The starting design was a 125-residue nanobody modelled against BF0706, a UPF0102 family protein from Bacteroides fragilis. Nothing here was measured: the structures and the effects on binding all came from prediction. Residues are numbered sequentially along each chain, without an antibody numbering scheme.

Target: MAEHNLLGKAGEDAAVDYLERHDYVIRHRNWRKGHFELDIVAAKNGELIIVEVKTRSDTDFALPQDAVTPQKIRRTVIAADTYIKLFQIDEPVRFDIITVIGKTGNFRIEHIKEAFYPPLF

Starting nanobody: QVQLVESGGGSVQAGGSLRLSCAASGYTSSIYAMGWFRQAPGKEREGVAALNYGPGFPYYADSVKGRFTVSLDNAKNTVYLQMNSLKPEDTALYYCAAARPSGRTRLLGHNKIYWGQGTQVTVSA

Folding the sequences together gives this model.
């Protein structure tokens, strides 16, 4: 895809490979509907898992809170709500973050399960 | 199954400060967010400030950003609202809210939200 940099695309591929190796079933990648976007939609053990993927080089120091802002959380939750209504999902929904660290061919994966919850408002 | 008790409301002059608190009791183990809403006469209830548990971030209505601060004491299941630089338009009944998962779905419209009875805040010019 001409609109993605090589590191970002390779990082998403690594996240998908990681999830598949850990028995997740990938339902969608880069799902879009209007303004809504979801990086990865996966399923495992009767749960729908919405995965936000962040790629980080070895030289980037980012605080854990820099990975997902409150505004991004809200957008992701609304996108997921749209997704579950469209596909008539009636299973629990979990929000995860995968951080892909390093360079193509030498990635490490950090997988934070249940990384955030819907806001009250 | 969850009870919320607010305190700290009252009357102040514009520019003043108040601190609200709300303690949650009962079945609190699955609460994932607590926060504050308000309702002025003739208006709909609106979100003011809230904080999700765990790796959460506080969030605010635009009208109160920079003036109000929400904080959470996890050990006591108690949320606080520090209200500074109060304006007459902040006059409202302030409700504590807590959210926990309802059934199998954790998304919008599927969570159980518990409400307190409210505490009145009145700001005079």
């Amino acid at each position: 895809m001409a609109e993605h940099n090589l590191l970002g695309k390779a990082g998403e591929d690594a996240a998908v490979d990681y999830l598949e190796r850990h028995d997740y079933v990938i339902r969608h990648r880069n799902w879009r509907k209007g303004h809504f976007e979801l990086d990865i939609v996966a399923a495992k053990n009767g749960e729908l898992i919405i995965v936000e993927v962040k790629t980080r080089s070895d030289t980037d120091f980012a605080l854990p809170q820099d990975a997902v802002t409150p505004q991004k959380i809200r957008r992701t939750v609304i996108a997921a709500d749209t997704y579950i209504k469209l596909f008539q999902i009636d299973e629990p929904v979990r929000f995860d973050i995968i951080t892909v660290i390093g360079k193509t061919g030498n990635f490490r994966i950090e997988h934070i399960k249940e990384a955030f919850y819907p806001p009250l408002f | 199954q969850v009870q919320l008790v607010e305190s700290g409301g009252g009357s102040v002059q514009a520019g003043g400060s108040l601190r609200l608190s709300c303690a949650a009791s009962g079945y609190t183990s699955s609460i994932y967010a607590m926060g504050w809403f308000r309702q002025a006469p003739g208006k709909e209830r609106e979100g003011v400030a809230a904080l999700n548990y765990g790796p959460g971030f506080p969030y605010y209505a635009d009208s109160v950003k920079g003036r109000f601060t929400v904080s959470l004491d996890n050990a006591k299941n108690t949320v606080y609202l520090q209200m500074n630089s109060l304006k007459p338009e902040d006059t409202a009944l302030y409700y504590c809210a807590a959210a926990r998962p309802s059934g199998r779905t954790r998304l919008l419209g599927h969570n159980k939200i518990y409400w307190g009875q409210g505490t009145q805040v009145t700001v005079s010019a």

The nanobody cradled the target's C-terminal tail. Its Ala33, Phe37, Ala50 and Ile113 surrounded the target's Leu120, with Phe37 and Ala50 also meeting Phe121. CDR2 reached the tail and the start of a neighbouring helix, while CDR3 lay farther along that helix, its Leu108 against the target's Val77. Each round altered the incumbent, the best design so far, and was judged against it.

Round 1 combined Y32R, A50Y and R106G. Tyr32 in CDR1 had rested on the target's Tyr117, Ala50 in CDR2 on its Leu120 and Phe121, and Arg106 in CDR3 had formed a salt bridge with its Glu114. The replacements reduced predicted affinity. Arg32 still met Tyr117 and Tyr50 added the target's Pro119, but the salt bridge vanished, the pose shifted and Ala33 lost Leu120. The large tyrosine may have crowded the tail, though it was not tested alone.

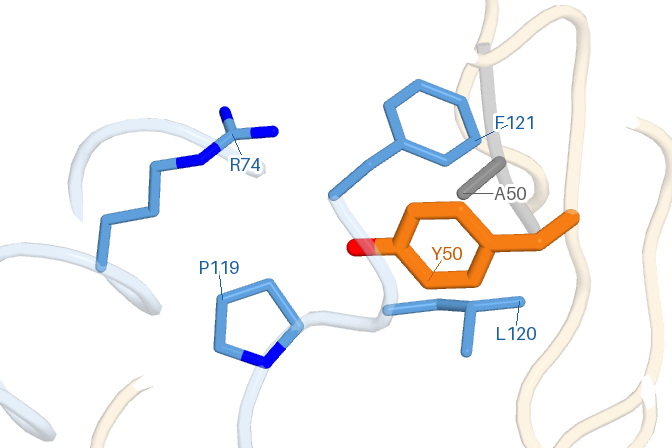
A50Y beside Arg74, Pro119, Leu120 and Phe121, with the old side chain gray, the new one orange and target residues blue. Here and below, any dashes link polar atoms that lie close in one sampled model; only those that persist from model to model count as bonds in the text.

Round 2 tried A97Y at the base of CDR3, where alanine had only grazed the target's Leu120. On this prediction, binding would be much weaker. No reliable pose emerged, perhaps because there was little room for a ring there.

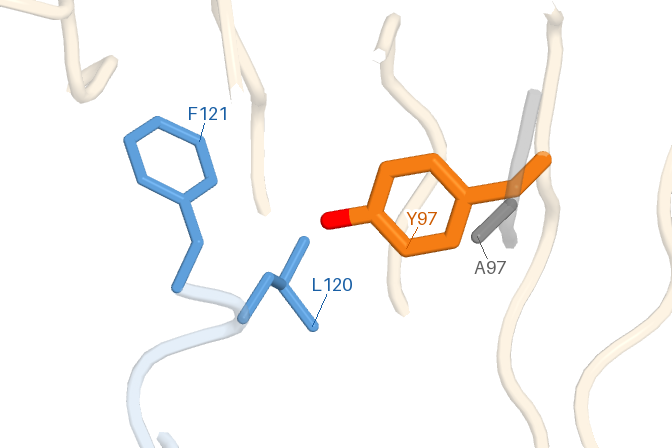
A97Y with the target's Leu120 and Phe121.

Round 3 examined L107Q, replacing a CDR3 leucine that lay against the target's Ala80, Asp81, Ile84 and Phe95. Modelled binding was essentially unaffected. Gln107 moved to the target's Lys85, while the binder's Leu108 took over Ala80 and Ile84 and hydrogen-bonded to Asp81 through its backbone. The neighbour apparently compensated.

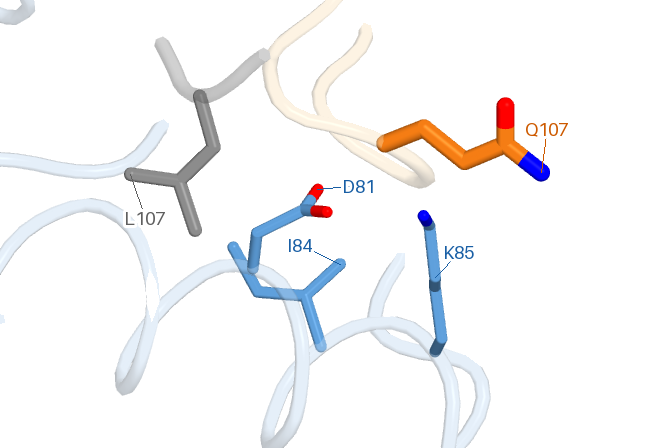
L107Q near the target's Asp81, Ile84 and Lys85, with the old binder laid onto the new pose.

Round 4 paired F57N and Y59N in CDR2. Phe57 had covered the target's Pro70 and Ile73; Tyr59 had touched its Pro119 and Phe121 and hydrogen-bonded to the Leu120 backbone. Placed in the incumbent, the pair shifted computed binding unfavorably. Asn57 scarcely reached Pro70, and Asn59 held only Phe121, with a hydrogen bond to its backbone. Small polar side chains probably covered this nonpolar surface poorly.

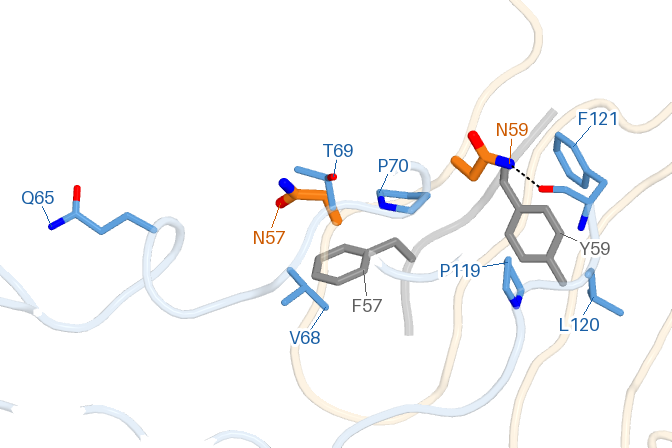
F57N and Y59N with target residues including Pro70, Pro119, Leu120 and Phe121.

Round 5 introduced A33W, A50M and T105H. Both alanines had bordered the target's Leu120, and Thr105 in CDR3 had brushed its Glu91 and Pro92. Predicted affinity fell sharply. The model found no dependable pose. Enlarging both alanines plausibly filled the space the tail needed, although His105 may have contributed.

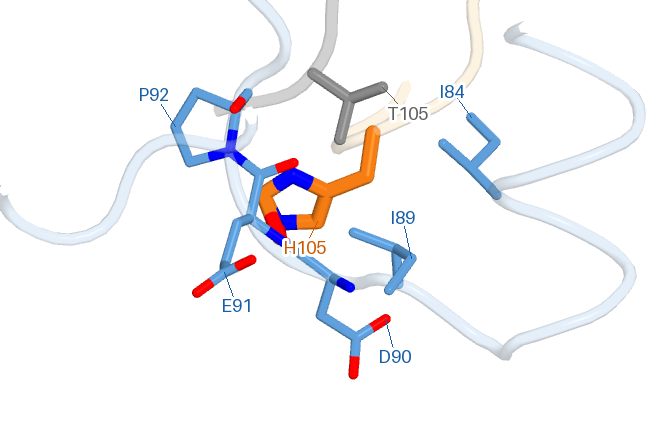
T105H beside the target's Ile84 and its Ile89 to Pro92 loop.

Round 6 brought Y32L, F57H and Y59W, exchanging the rings that met the target's Tyr117, its Pro70 and Ile73, and its Pro119 to Phe121, respectively. On this prediction, they would make binding far weaker. With no trustworthy pose, there were no contacts to show which mattered most.

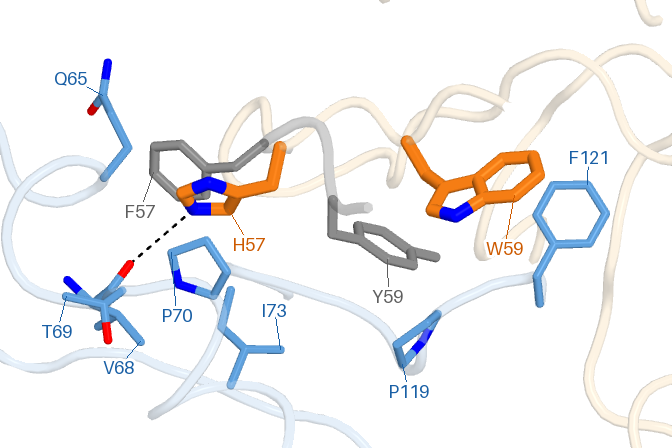
F57H and Y59W with target residues including Pro70, Ile73, Pro119 and Phe121.

Round 7 examined R106H and I113L, at the binder's salt bridge to Glu114 and one of its contacts with Leu120. Expected binding was about the same. His106 lightly touched the target's Asp81, Ile84 and Lys85, and Leu113 only skimmed Leu120. The binder's Leu107 gained a backbone hydrogen bond to Asp81, and Leu108 reached the target's Ile78. That salt bridge therefore seemed dispensable.

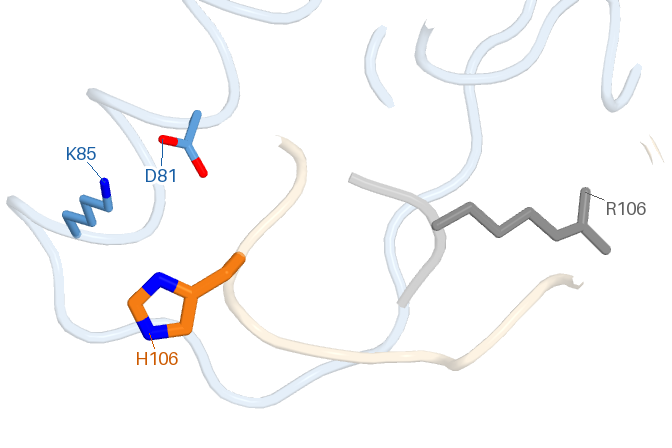
R106H near the target's Asp81 and Lys85, with the old binder laid onto the new pose.

Round 8 joined N52V and F57K to R106H. Asn52 in CDR2 had hydrogen-bonded to the target's backbone at Tyr117 and Pro118, Phe57 had covered its Pro70 and Ile73, and Arg106 had paired with its Glu114. The set moved modelled binding unfavorably. Val52 lay against Tyr117 without those bonds, Lys57 found no lasting partner, and His106 met the target's Ile84 as Leu107 lost Ile84 and Asp81. Since His106 had been tolerated before, suspicion fell on the CDR2 replacements.

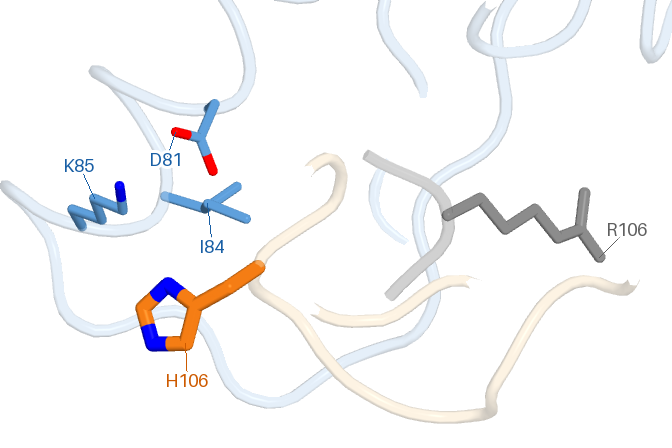
R106H near the target's Asp81, Ile84 and Lys85, with the old binder laid onto the new pose.

Round 9 tested F57Y and L107G, at the ring on the target's Pro70 and Ile73 and the leucine on its patch around Ile84. The pair was roughly neutral for predicted affinity. Tyr57 kept Pro70 and hydrogen-bonded to the target's Gln65 backbone, while Gly107 made no stable contact. Keeping a six-membered ring at 57 seemed sufficient, and Leu107 again looked optional.

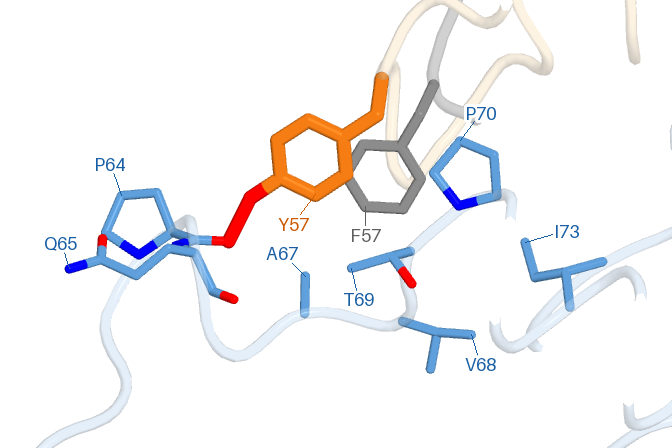
F57Y with target residues including Gln65, Pro70 and Ile73.

Round 10 made P55L in CDR2, where proline had just reached the target's Ala115. On this prediction, binding would be little different. Leu55 settled against Ala115 and formed a backbone-to-backbone hydrogen bond with it, but Phe57 lost the target's Ile73. Gain and loss may have cancelled.

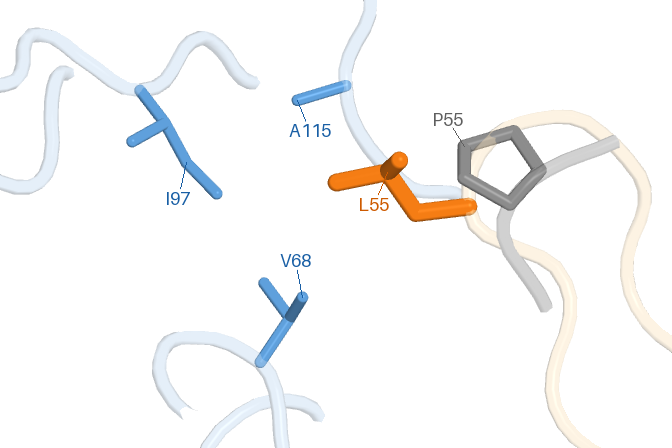
P55L with the target's Val68, Ile97 and Ala115.

Round 11 examined A97D, at the alanine bordering the target's Leu120. Computed binding was greatly diminished. No convincing pose formed. Burying a charge beside leucine is costly, and together with the tyrosine result this suggested a need for something small and nonpolar.

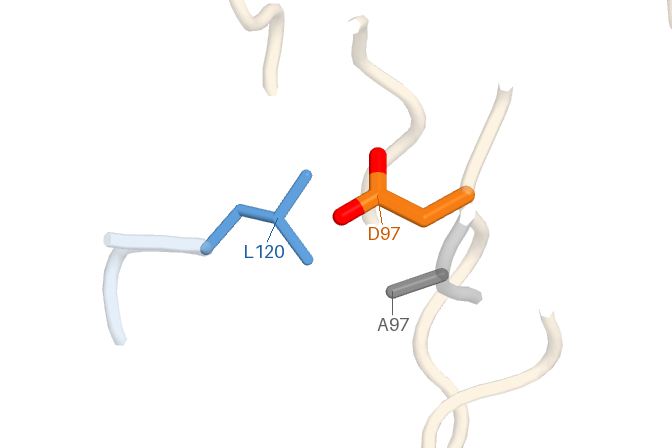
A97D beside the target's Leu120.

Round 12 applied G54K and P58T in CDR2 to the incumbent, still the starting design. Gly54 had no regular contact, and Pro58 had brushed the target's Pro70. The pair shifted predicted binding favorably and was carried forward. Lys54 hydrogen-bonded to the target's Glu114 backbone and lay along its Ala115 and Tyr117. The binder's Pro55, Phe57 and Tyr59 gained Ile73, Val68 and Pro70, respectively, though Tyr59 released Leu120 and Phe121. Lysine's reach offered a likely explanation, but Thr58, without steady contacts itself, may have helped reshape the loop.

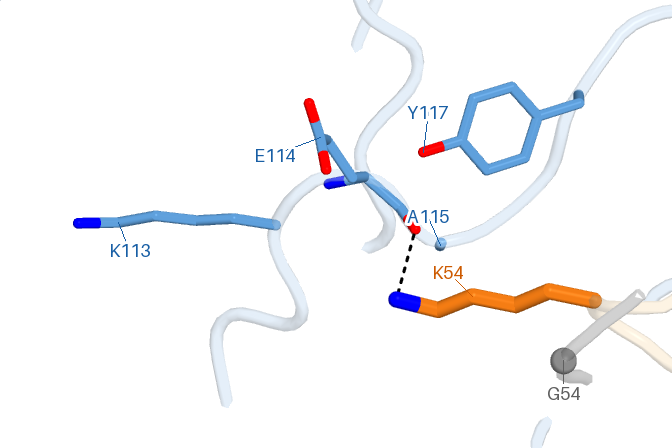
G54K with the target's Lys113, Glu114, Ala115 and Tyr117.

Round 13 repeated A97Y in the new incumbent, where alanine still only grazed the target's Leu120. The replacement greatly reduced predicted affinity. This time Tyr97 pressed on Leu120, but the framework's Phe37 lost it, suggesting that the added ring disrupted an existing fit.

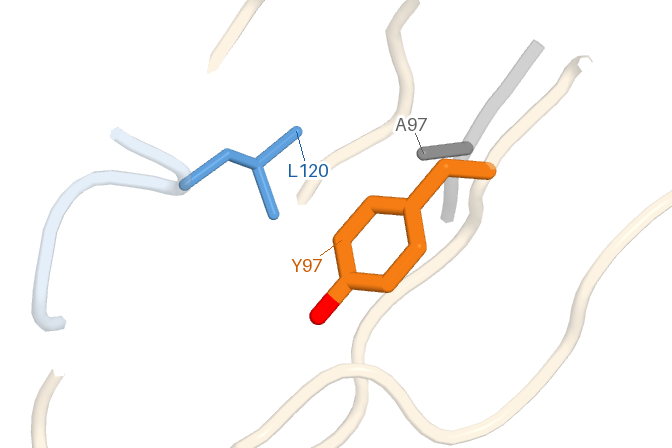
A97Y beside the target's Leu120.

Round 14 combined P55Y and N111W. Pro55 now touched the target's Ile73 and Phe116, while Asn111 in CDR3 had no consistent partner. On this prediction, binding would be much the same. Tyr55 met the target's Pro64 and Gln65 and hydrogen-bonded to its Ala115 backbone, Trp111 reached its Pro118, and Phe57 lost its Thr69. The larger rings apparently traded contacts for no net benefit.

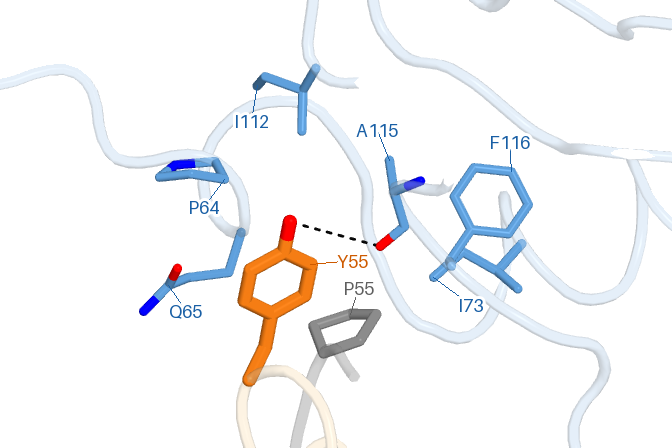
P55Y with target residues including Pro64, Gln65, Ala115 and Phe116.

Round 15 examined N52D, Y53K and P55L. Asn52 had bonded to the target's Tyr117 and Pro118 backbone, Tyr53 had made no stable contact, and Pro55 had met its Ile73 and Phe116. Modelled binding was enhanced, and all three entered the incumbent. Yet neither Asp52 nor Lys53 held the target steadily, and Leu55 touched it only lightly. The binder's Tyr32 gained a hydrogen bond to the Pro118 backbone, while Lys54 lost its bond to Glu114. These contacts did not explain the improvement.

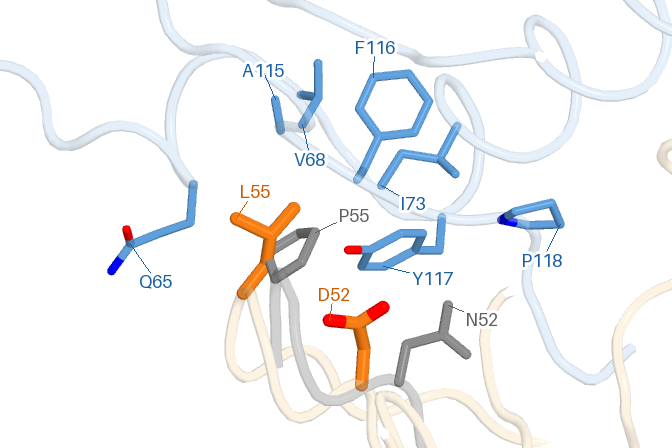
N52D and P55L with target residues including Ile73 and Ala115 to Pro118.

Round 16 made T105S, trimming a threonine that now rested on the target's Asp90 and Glu91. It left expected binding about where it was. Ser105 only skimmed the target's Glu91, Pro92 and Val93, so close packing here probably contributed little.

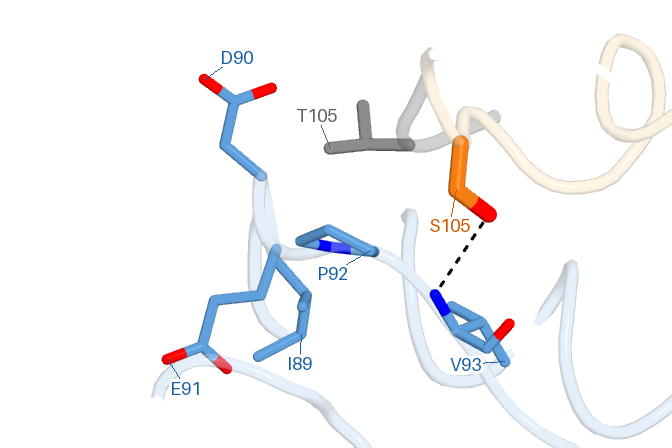
T105S beside the target's Ile89 to Val93.

Round 17 tried Y32R alone. Tyr32 had lain on the target's Tyr117 and hydrogen-bonded to its Pro118 backbone. The replacement enhanced predicted affinity and was kept. Arg32 retained Tyr117 and engaged the target's Glu114 through a salt bridge and a backbone hydrogen bond. The binder's Asp52 and Lys54 gained bonds to the target backbone at Tyr117 and Lys113, although Lys54 and Phe57 gave up some packing. Arginine probably suited a site offering both a ring and an acid. In round 1 it had made no such bridge, with different companions and the original CDR2.

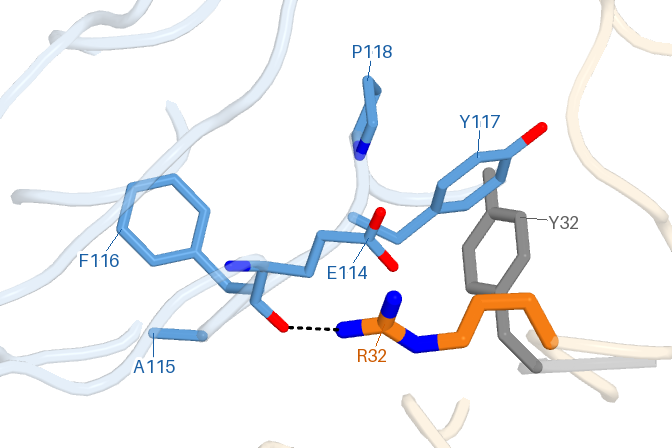
Y32R with the target's Glu114 to Pro118.

This was the best design overall, carrying Y32R, N52D, Y53K, G54K, P55L and P58T. Its interface was modelled with confidence, and its predicted binding was far better than the start's.

Final nanobody: QVQLVESGGGSVQAGGSLRLSCAASGYTSSIRAMGWFRQAPGKEREGVAALDKKLGFTYYADSVKGRFTVSLDNAKNTVYLQMNSLKPEDTALYYCAAARPSGRTRLLGHNKIYWGQGTQVTVSA

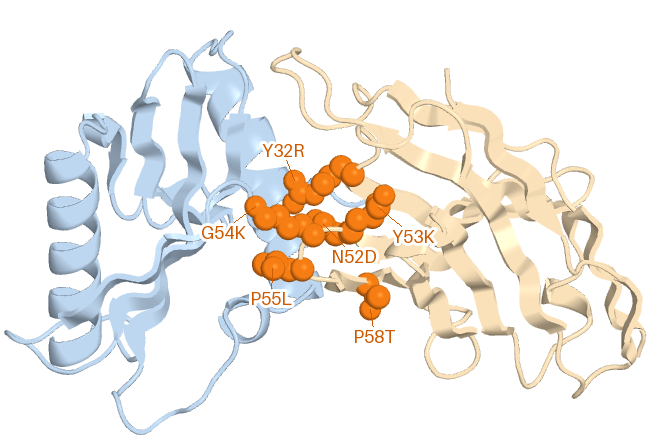
The final complex, with the target pale blue, the binder pale orange and side chains differing from the start as orange spheres.

For this target, the predictions favored a roomy nonpolar cradle for Leu120 and Phe121, built from the binder's Phe37 and alanines at 33, 50 and 97. Along the target's Lys113 to Tyr117, they favored long, positively charged side chains: Lys54 bonding to backbone and, with the remodelled CDR2, Arg32 pairing with Glu114 while lying on Tyr117. Over the target's Pro70, Ile73 and Pro119, they favored phenylalanine or tyrosine at binder position 57 and tyrosine at 59, though that evidence came from combined replacements. Binder positions 55 and 105 to 107 were more forgiving. The clearest things to avoid were bulk or charge at 97 and, less certainly, larger residues at 33 and 50 or polar replacements for the rings at 57 and 59.